Mutations in a minibinder designed against a DUF488 domain-containing protein

The target is a bacterial DUF488 domain-containing protein.

Target sequence: MIEVCIKRVYDGVSENDGMRILVDKLWPRGLKKENVPCDLWAKAVTPTPDLRKMFHEDPENNWTSFAAAYREELKASADLKALAQQIKAENPQRVTLLYAFKNKIRNHAVVLQEELQKLLQDA

Starting binder sequence: SFEYYFLKFLYYYDLDDMSPREIAEWLRDNIETLKRAGAENGEFEEDIEELERLLRYLYRYYYYYYYQ

Modelled complex:
Amino acid sequence: MIEVCIKRVYDGVSENDGMRILVDKLWPRGLKKENVPCDLWAKAVTPTPDLRKMFHEDPENNWTSFAAAYREELKASADLKALAQQIKAENPQRVTLLYAFKNKIRNHAVVLQEELQKLLQDA
Amino acid sequence: SFEYYFLKFLYYYDLDDMSPREIAEWLRDNIETLKRAGAENGEFEEDIEELERLLRYLYRYYYYYYYQ
């Protein structure tokens, strides 16, 4: 079973990261693309602009509604299903989703990890 | 206000310790990337519009203080 993990993009590279997928729409500041080991840049599975703006206005109070809405976006996402198929074809032992957001506990990658893991478990 | 949104944007993307020139370059690079990625289907038009608005605000704000 392919394990899905998350890691802040600035927290370094491990040989145990497996397939590294950047799940931010914008490139992380201060990193050159040639210097960041990233197998895929999955811009299309990130939250919509309106949803991201709502979350950033008040992350602590808006987390629950953001997470619910983003999960609904992901359930309807053809791009997420395509990503899952691409990962299955590569068949890594681990996928590490990379994100830049400062809060490691309440960020979109947490929600994405859950939904992607579900798709990878389905036959 | 947009000023509040702009400052929160800088904070959440770790841009608040960068120079205005560096922030502008980062914005321009991402706008170009999204335009290229969405060229065939317009996928990222709203994101591009958001970044372009941020870039215009940045130039207006720092142009005001730099070239007074």
């Amino acid at each position: 079973m392919i394990e899905v993990c998350i890691k802040r993009v600035y927290d370094g590279v491990s040989e145990n990261d497996g397939m590294r997928i950047l799940v931010d729409k914008l490139w992380p500041r201060g990193l050159k693309k040639e210097n960041v080991p990233c197998d895929l840049w999955a811009k299309a599975v990130t939250p919509t602009p309106d949803l991201r703006k709502m979350f950033h206005e008040d992350p602590e109070n808006n987390w629950t509604s953001f997470a619910a809405a983003y999960r609904e976006e992901l359930k309807a996402s053809a791009d997420l299903k395509a990503l899952a198929q691409q990962i299955k074809a590569e068949n890594p032992q681990r996928v590490t989703l990379l994100y830049a957001f400062k809060n490691k506990i309440r960020n979109h990658a947490v929600v994405l990890q859950e939904e992607l893991q579900k798709l990878l478990q389905d036959a | 206000s947009f000023e509040y949104y702009f400052l929160k944007f800088l904070y959440y993307y770790d841009l608040d310790d960068m120079s205005p020139r560096e922030i502008a370059e980062w914005l321009r690079d991402n706008i170009e990337t999204l335009k290229r990625a969405g060229a065939e289907n317009g996928e990222f038009e709203e994101d591009i519009e958001e970044l372009e608005r941020l870039l215009r605000y940045l130039y207006r704000y720092y142009y005001y203080y730099y070239y007074q």

All structures and outcomes here are computed predictions, not laboratory measurements.

Round 1. Relative to the starting design, K to N at position 8 strengthens the predicted interaction with the target. In the binder's first helix, K8 only grazes target H56 and E57. The shorter asparagine hydrogen-bonds to the backbone of target H56 and rests against H56 and P59, which plausibly explains the gain, although binder Y11 loses a backbone hydrogen bond to target K102. This variant becomes the running best.

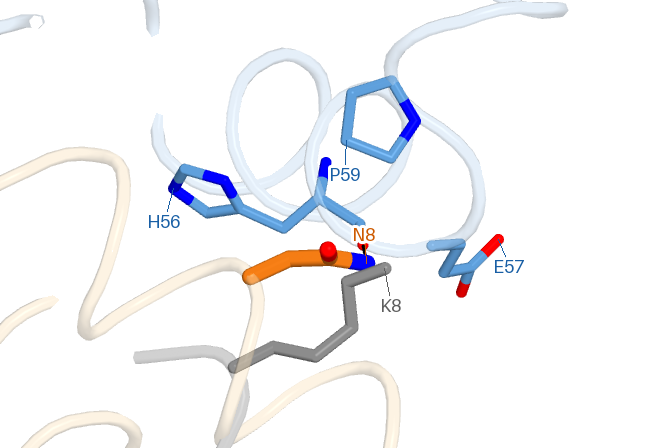
K to N at position 8 beside target H56, E57 and P59, with the old side chain gray, the new one orange and target residues blue. These views use one predicted model apiece and draw its polar contacts as dashes; some don't hold up in repeat predictions, and the text doesn't count them.

Round 2. Predicted binding after Y to N at position 5 and Y to W at position 11 is much weaker. Binder Y5 lies against target K53, H56 and E57, whereas asparagine reaches only E57, hydrogen-bonding to its backbone. Tryptophan keeps the tyrosine's contacts with target F101 and K102. Lost packing at position 5 may be responsible, but the mutations are not tested separately.

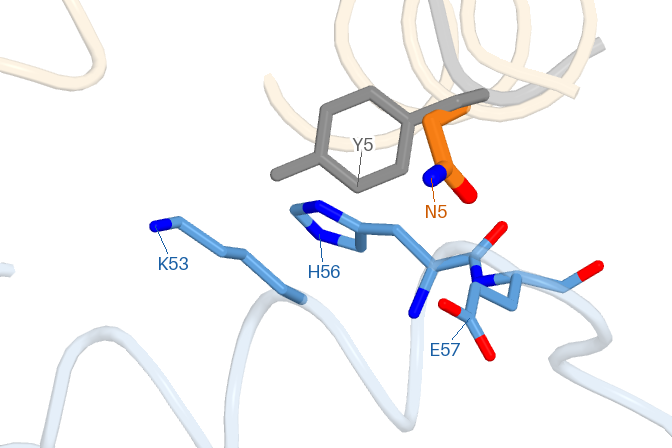
Y to N at position 5, with target K53, H56 and E57.

Round 3. Y to E at position 11 with Y to R at position 12 seems neutral for predicted binding. Glutamate gives up most of the packing against target F101 and K102. Arginine loses target F55 but keeps H56, F101 and a hydrogen bond to H108, and adds a salt bridge to target D24. Gains and losses may cancel, and the running best is unchanged.

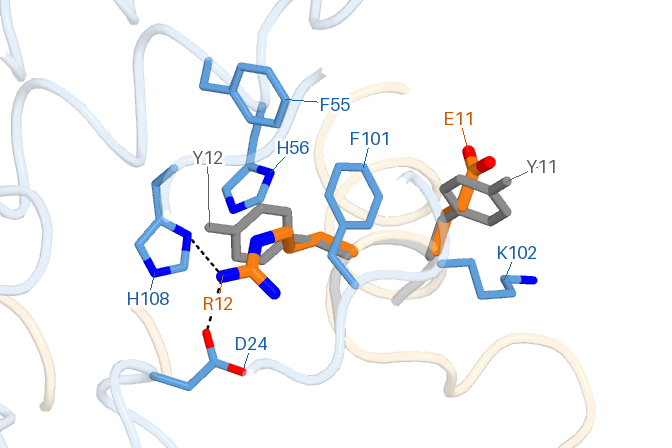
Y to R at position 12 and Y to E at position 11, with target D24, H56, F101, K102 and H108.

Round 4. Y to W at position 5 with Y to G at position 13, set against the running best, leaves the running best with a large advantage in predicted binding. Binder Y5 had covered target K53, H56 and E57, and binder Y13 target L26. The variant cannot be placed reliably, so its contacts are unknown. Glycine removes a side chain and may loosen the first helix.

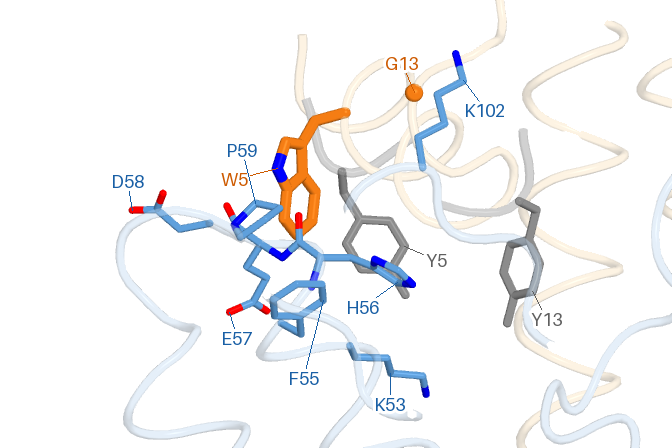
Y to W at position 5 and Y to G at position 13, overlaid on the earlier pose near target K53, H56 and E57.

Round 5. Where D to Y at position 14 and F to D at position 44 are made, predicted affinity slips. In the loop after the first helix, tyrosine keeps a backbone hydrogen bond to target R29 but forfeits salt bridges to target R8, R29 and K102. In the third helix, aspartate trades packing against target K25 and K43 for a salt bridge to K25. Either loss could matter.

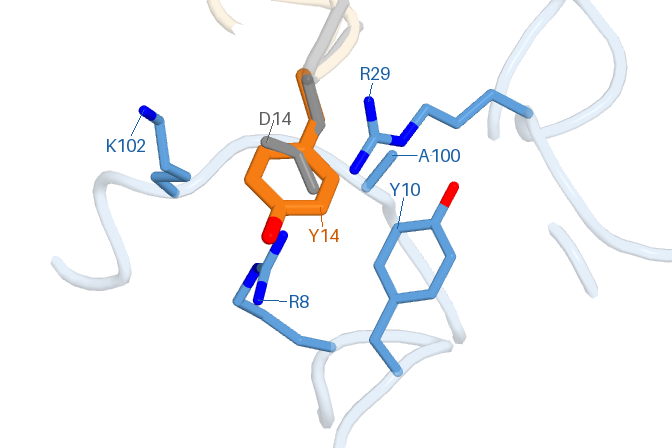
D to Y at position 14, with target R8, Y10, R29 and K102.

Round 6. Given Y to H at position 5, the variant is expected to fall short of the running best in binding. Histidine still meets target K53 and H56 but no longer lies against E57. This single mutation suggests that tyrosine's longer reach is useful in this design, consistent with round 2.

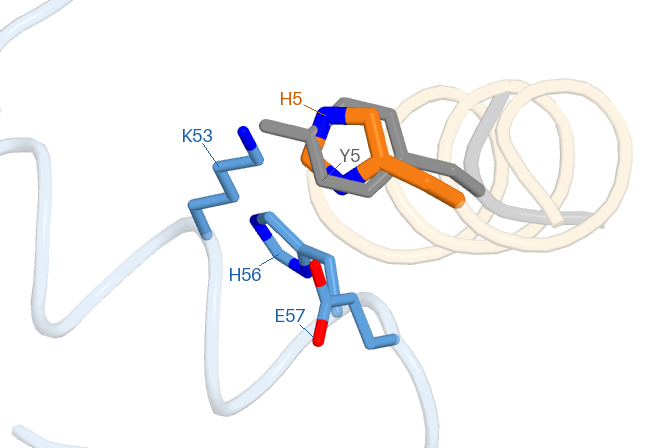
Y to H at position 5, with target K53, H56 and E57.

Round 7. Relative to the running best, N to K at position 8 with D to E at position 14 makes the modelled interaction stronger. The restored lysine leans on target E57 instead of H56 and P59. Glutamate keeps the salt bridge to target R8 and the backbone hydrogen bond to R29, but now lies against R29 and K102 without bridging to them. Binder Y11 regains its backbone hydrogen bond to target K102, while binder Y12 and Y13 gain target P59 and H56, respectively. The longer acid may let the first helix seat better. This new running best differs from the start only by E14, which therefore accounts for its advantage over the start.

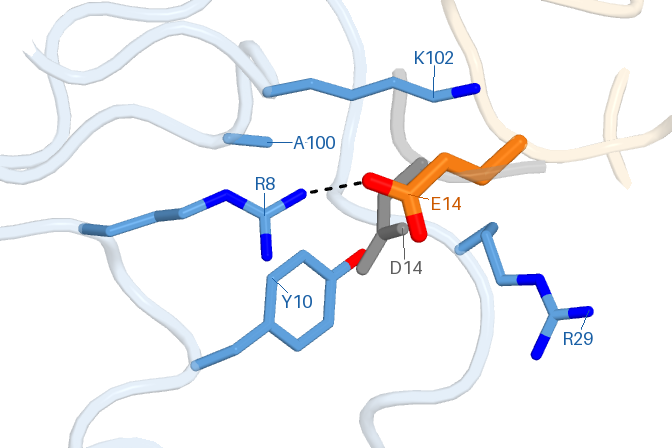
D to E at position 14, with target R8, Y10, R29 and K102.

Round 8. Computed binding after Y to P at position 12 and E to L at position 43 is much weaker. Binder Y12 had nestled against target H56, P59 and F101, and binder E43 sat near the like-charged target D79. No reliable bound arrangement emerges. Proline probably disturbs the first helix as well as removing the ring, which could mask any relief of repulsion at position 43.

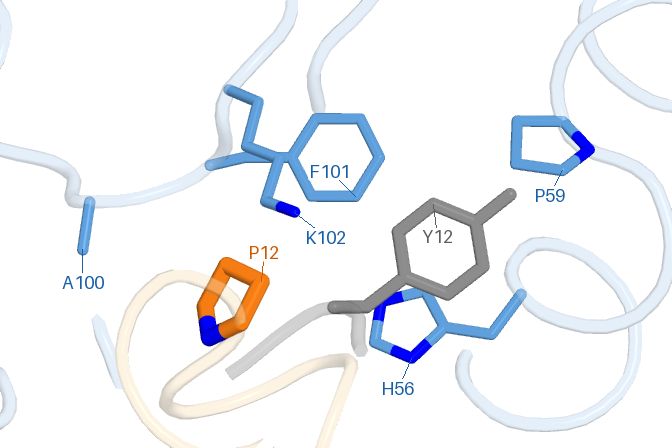
Y to P at position 12, overlaid on the earlier pose near target H56, P59 and F101.

Round 9. A to V at position 37 seems to hurt predicted binding severely. Both side chains, in the second helix, only brush target K43, and binder D47 even gains a salt bridge to target R52, so the contacts do not explain the result. The branched valine may fit poorly within the binder's own helical fold.

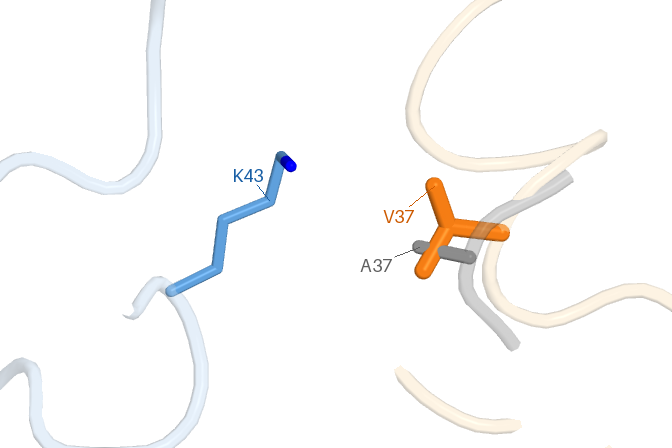
A to V at position 37, with target K43.

Round 10. Comparing Y to L at position 12 plus Y to D at position 13 with the running best, predicted binding strongly favors the running best. Together these tyrosines had covered target L26, H56, P59 and F101, with binder Y13 hydrogen-bonding to target R52. The variant's placement is uncertain. Leucine and a small acid presumably cannot replace the rings on this largely nonpolar patch.

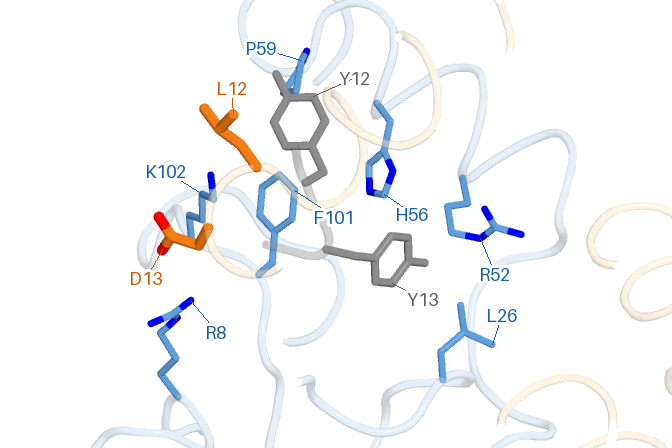
Y to D at position 13 and Y to L at position 12, overlaid on the earlier pose near target L26, R52, H56 and F101.

Round 11. Where D to Q at position 17 and W to Q at position 26 are made, predicted affinity falls sharply. Binder D17, in the loop, had formed a salt bridge to target R29. Binder W26, in the second helix, had lain against target L26 and R29 and hydrogen-bonded to the backbone of target W27. The new contacts cannot be assigned with confidence, but glutamine supplies neither the charge nor the broad ring that appear to hold this target loop.

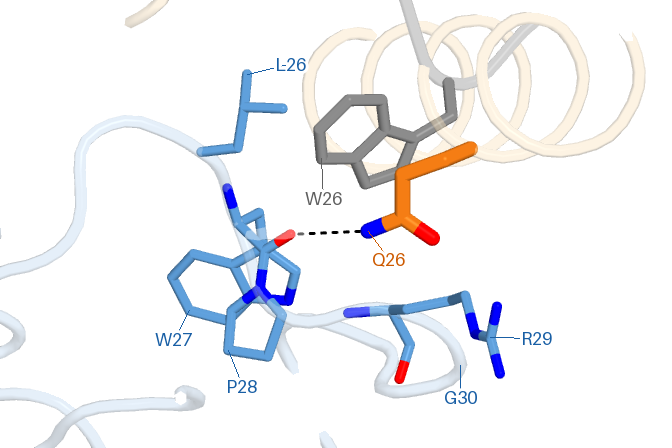
W to Q at position 26, with target L26, W27, P28 and R29.

Round 12. Given T to D at position 33 and F to Y at position 44, the variant is expected to surpass the running best in binding. Aspartate, in the second helix, keeps the contact with target W41 and adds a salt bridge to target K33, whose close approach to the like-charged binder R36 disappears. Tyrosine preserves the packing against target K25 and K43. Better charge pairing is a plausible cause, though neither mutation is isolated. Both are carried forward.

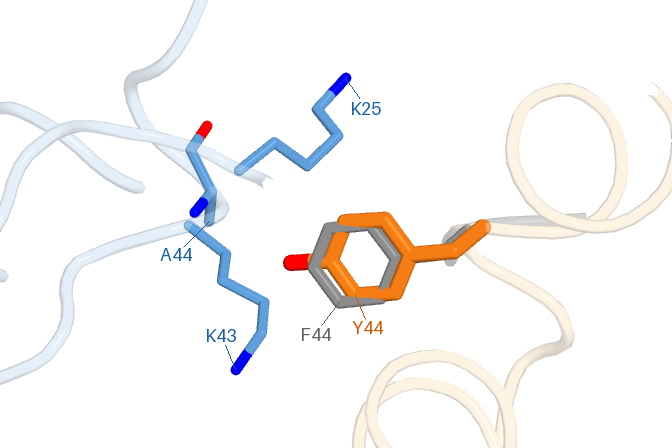
F to Y at position 44, with target K25, K43 and A44.

Round 13. Relative to the running best, Y to E at position 11 with Y to N at position 13 weakens the predicted interaction. Glutamate loses the backbone hydrogen bond to target K102 and finds no lasting partner. Asparagine only skims target L26 and R29, where tyrosine had engaged L26, H56 and R52. Since binder E11 is tolerated in round 3, position 13 is the likelier cause, although the backgrounds differ.

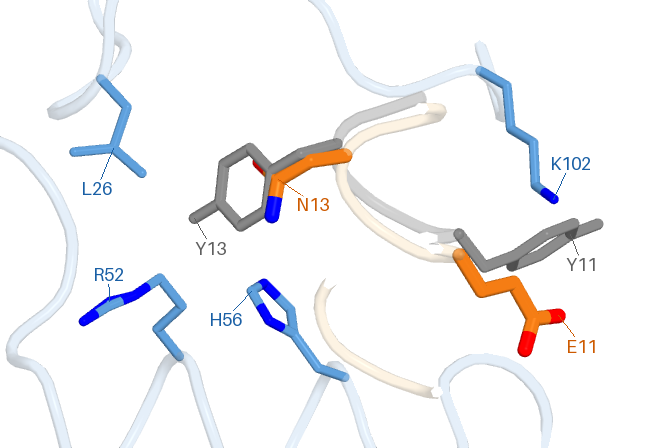
Y to N at position 13 and Y to E at position 11, with target L26, R52, H56 and K102.

Round 14. Modelled binding after D to E at position 17 and N to T at position 30 is much weaker. Glutamate keeps aspartate's charge but not its salt bridge to target R29, which pairs with binder E14 instead. Threonine, in the second helix, still touches target L26 but loses the hydrogen bond to the backbone of target W27. Side-chain geometry seems to matter at one or both positions.

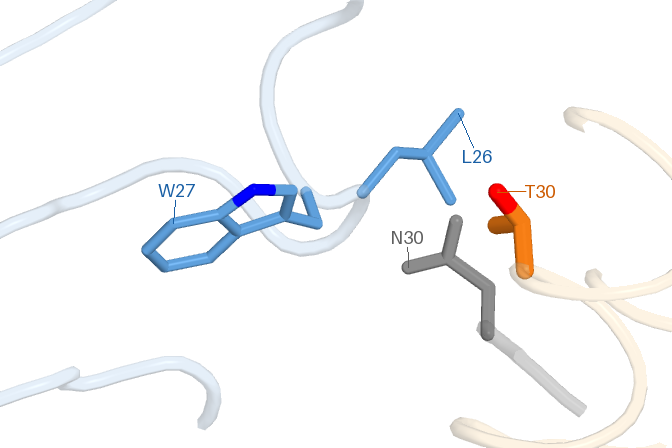
N to T at position 30, with target L26 and W27.

Round 15. Y to N at position 12 with E to K at position 50 seems to hurt predicted binding greatly. Asparagine hydrogen-bonds to target H56 and retains F101 but loses P59. In the third helix, lysine abandons the salt bridge to target R52 and the contact with K53, turning to target D50 and P49. The new interactions apparently fail to compensate for the old ones.

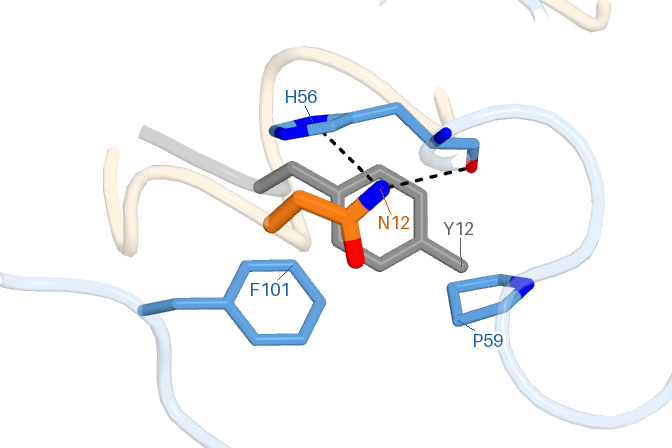
Y to N at position 12, with target H56, P59 and F101.

Round 16. Between Y to N at position 13 plus M to L at position 18 and the running best, the predicted binding advantage goes to the running best. Leucine, in the loop, rests against target R29 as methionine did. Asparagine again gives up tyrosine's packing against target L26 and H56 and its hydrogen bond to R52. The repeat of round 13 points toward position 13 without isolating it.

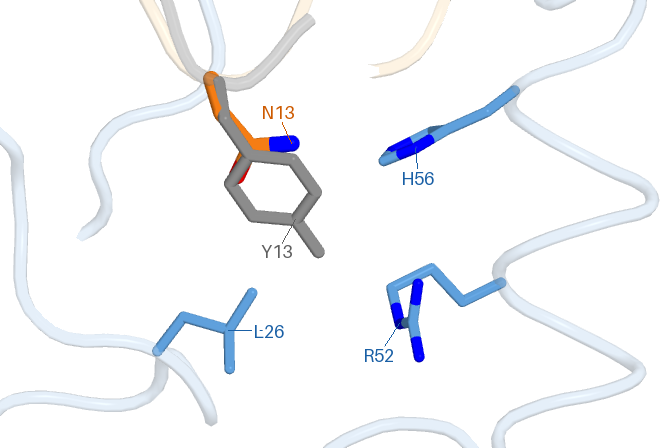
Y to N at position 13, with target L26, R52 and H56.

Round 17. Where Y to S at position 12 and D to S at position 33 are made, computed affinity slips. Binder S12 keeps target H56 but does not reach P59 or F101. Binder S33 exchanges the salt bridge to target K33 and the contact with W41 for a hydrogen bond to target K43. Lost packing and lost charge pairing may both contribute.

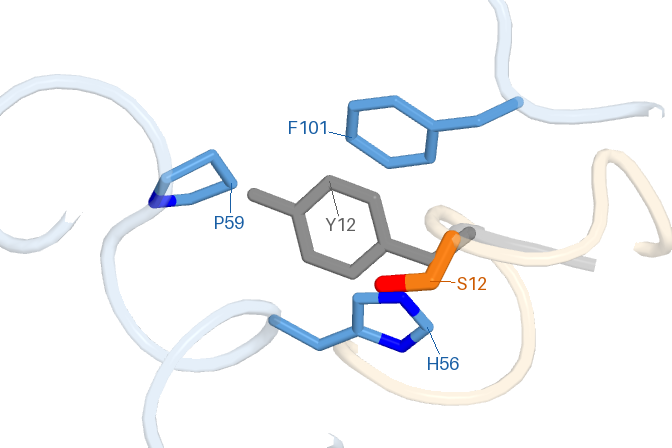
Y to S at position 12, with target H56, P59 and F101.

The best design overall is that of round 12, which carries D to E at position 14, T to D at position 33 and F to Y at position 44. It is predicted to bind far better than the start, and its interface is modelled with confidence.

Final binder sequence: SFEYYFLKFLYYYELDDMSPREIAEWLRDNIEDLKRAGAENGEYEEDIEELERLLRYLYRYYYYYYYQ

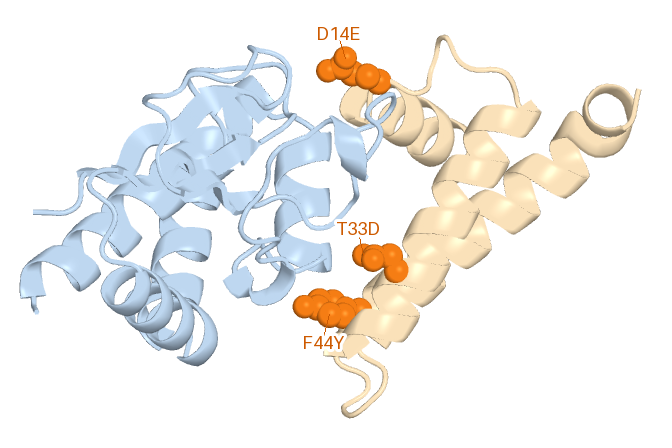
The final complex, with the target pale blue, the binder pale orange and side chains that differ from the start as orange spheres.

For this target, the predictions favor a binder with large aromatic side chains accompanied by well-placed acids. Binder Y12 covers target H56, P59 and F101, and binder Y13 meets target L26, H56 and R52. Arginine is the only tested replacement at position 12 that holds level, and only in a paired mutation. Binder W26 and N30 lie against target L26 and hydrogen-bond to the backbone of target W27, while an aromatic ring at position 44 covers target K25 and K43.

The favored acids face the target's basic residues: binder E14 pairs with target R8, D17 with target R29, D33 with target K33, D47 with target K25 and E50 with target R52. Length appears to count alongside charge, with glutamate preferred at position 14 and, less certainly, aspartate at position 17.

The predictions disfavor smaller or helix-breaking residues at positions 12 and 13, loss of the hydrogen-bonding W26 or N30 of the binder, and charge reversal at position 50, although all of this evidence comes from paired mutations. Single mutations argue against histidine in place of binder Y5 and, strongly, against valine in place of binder A37, even though that position hardly meets the target.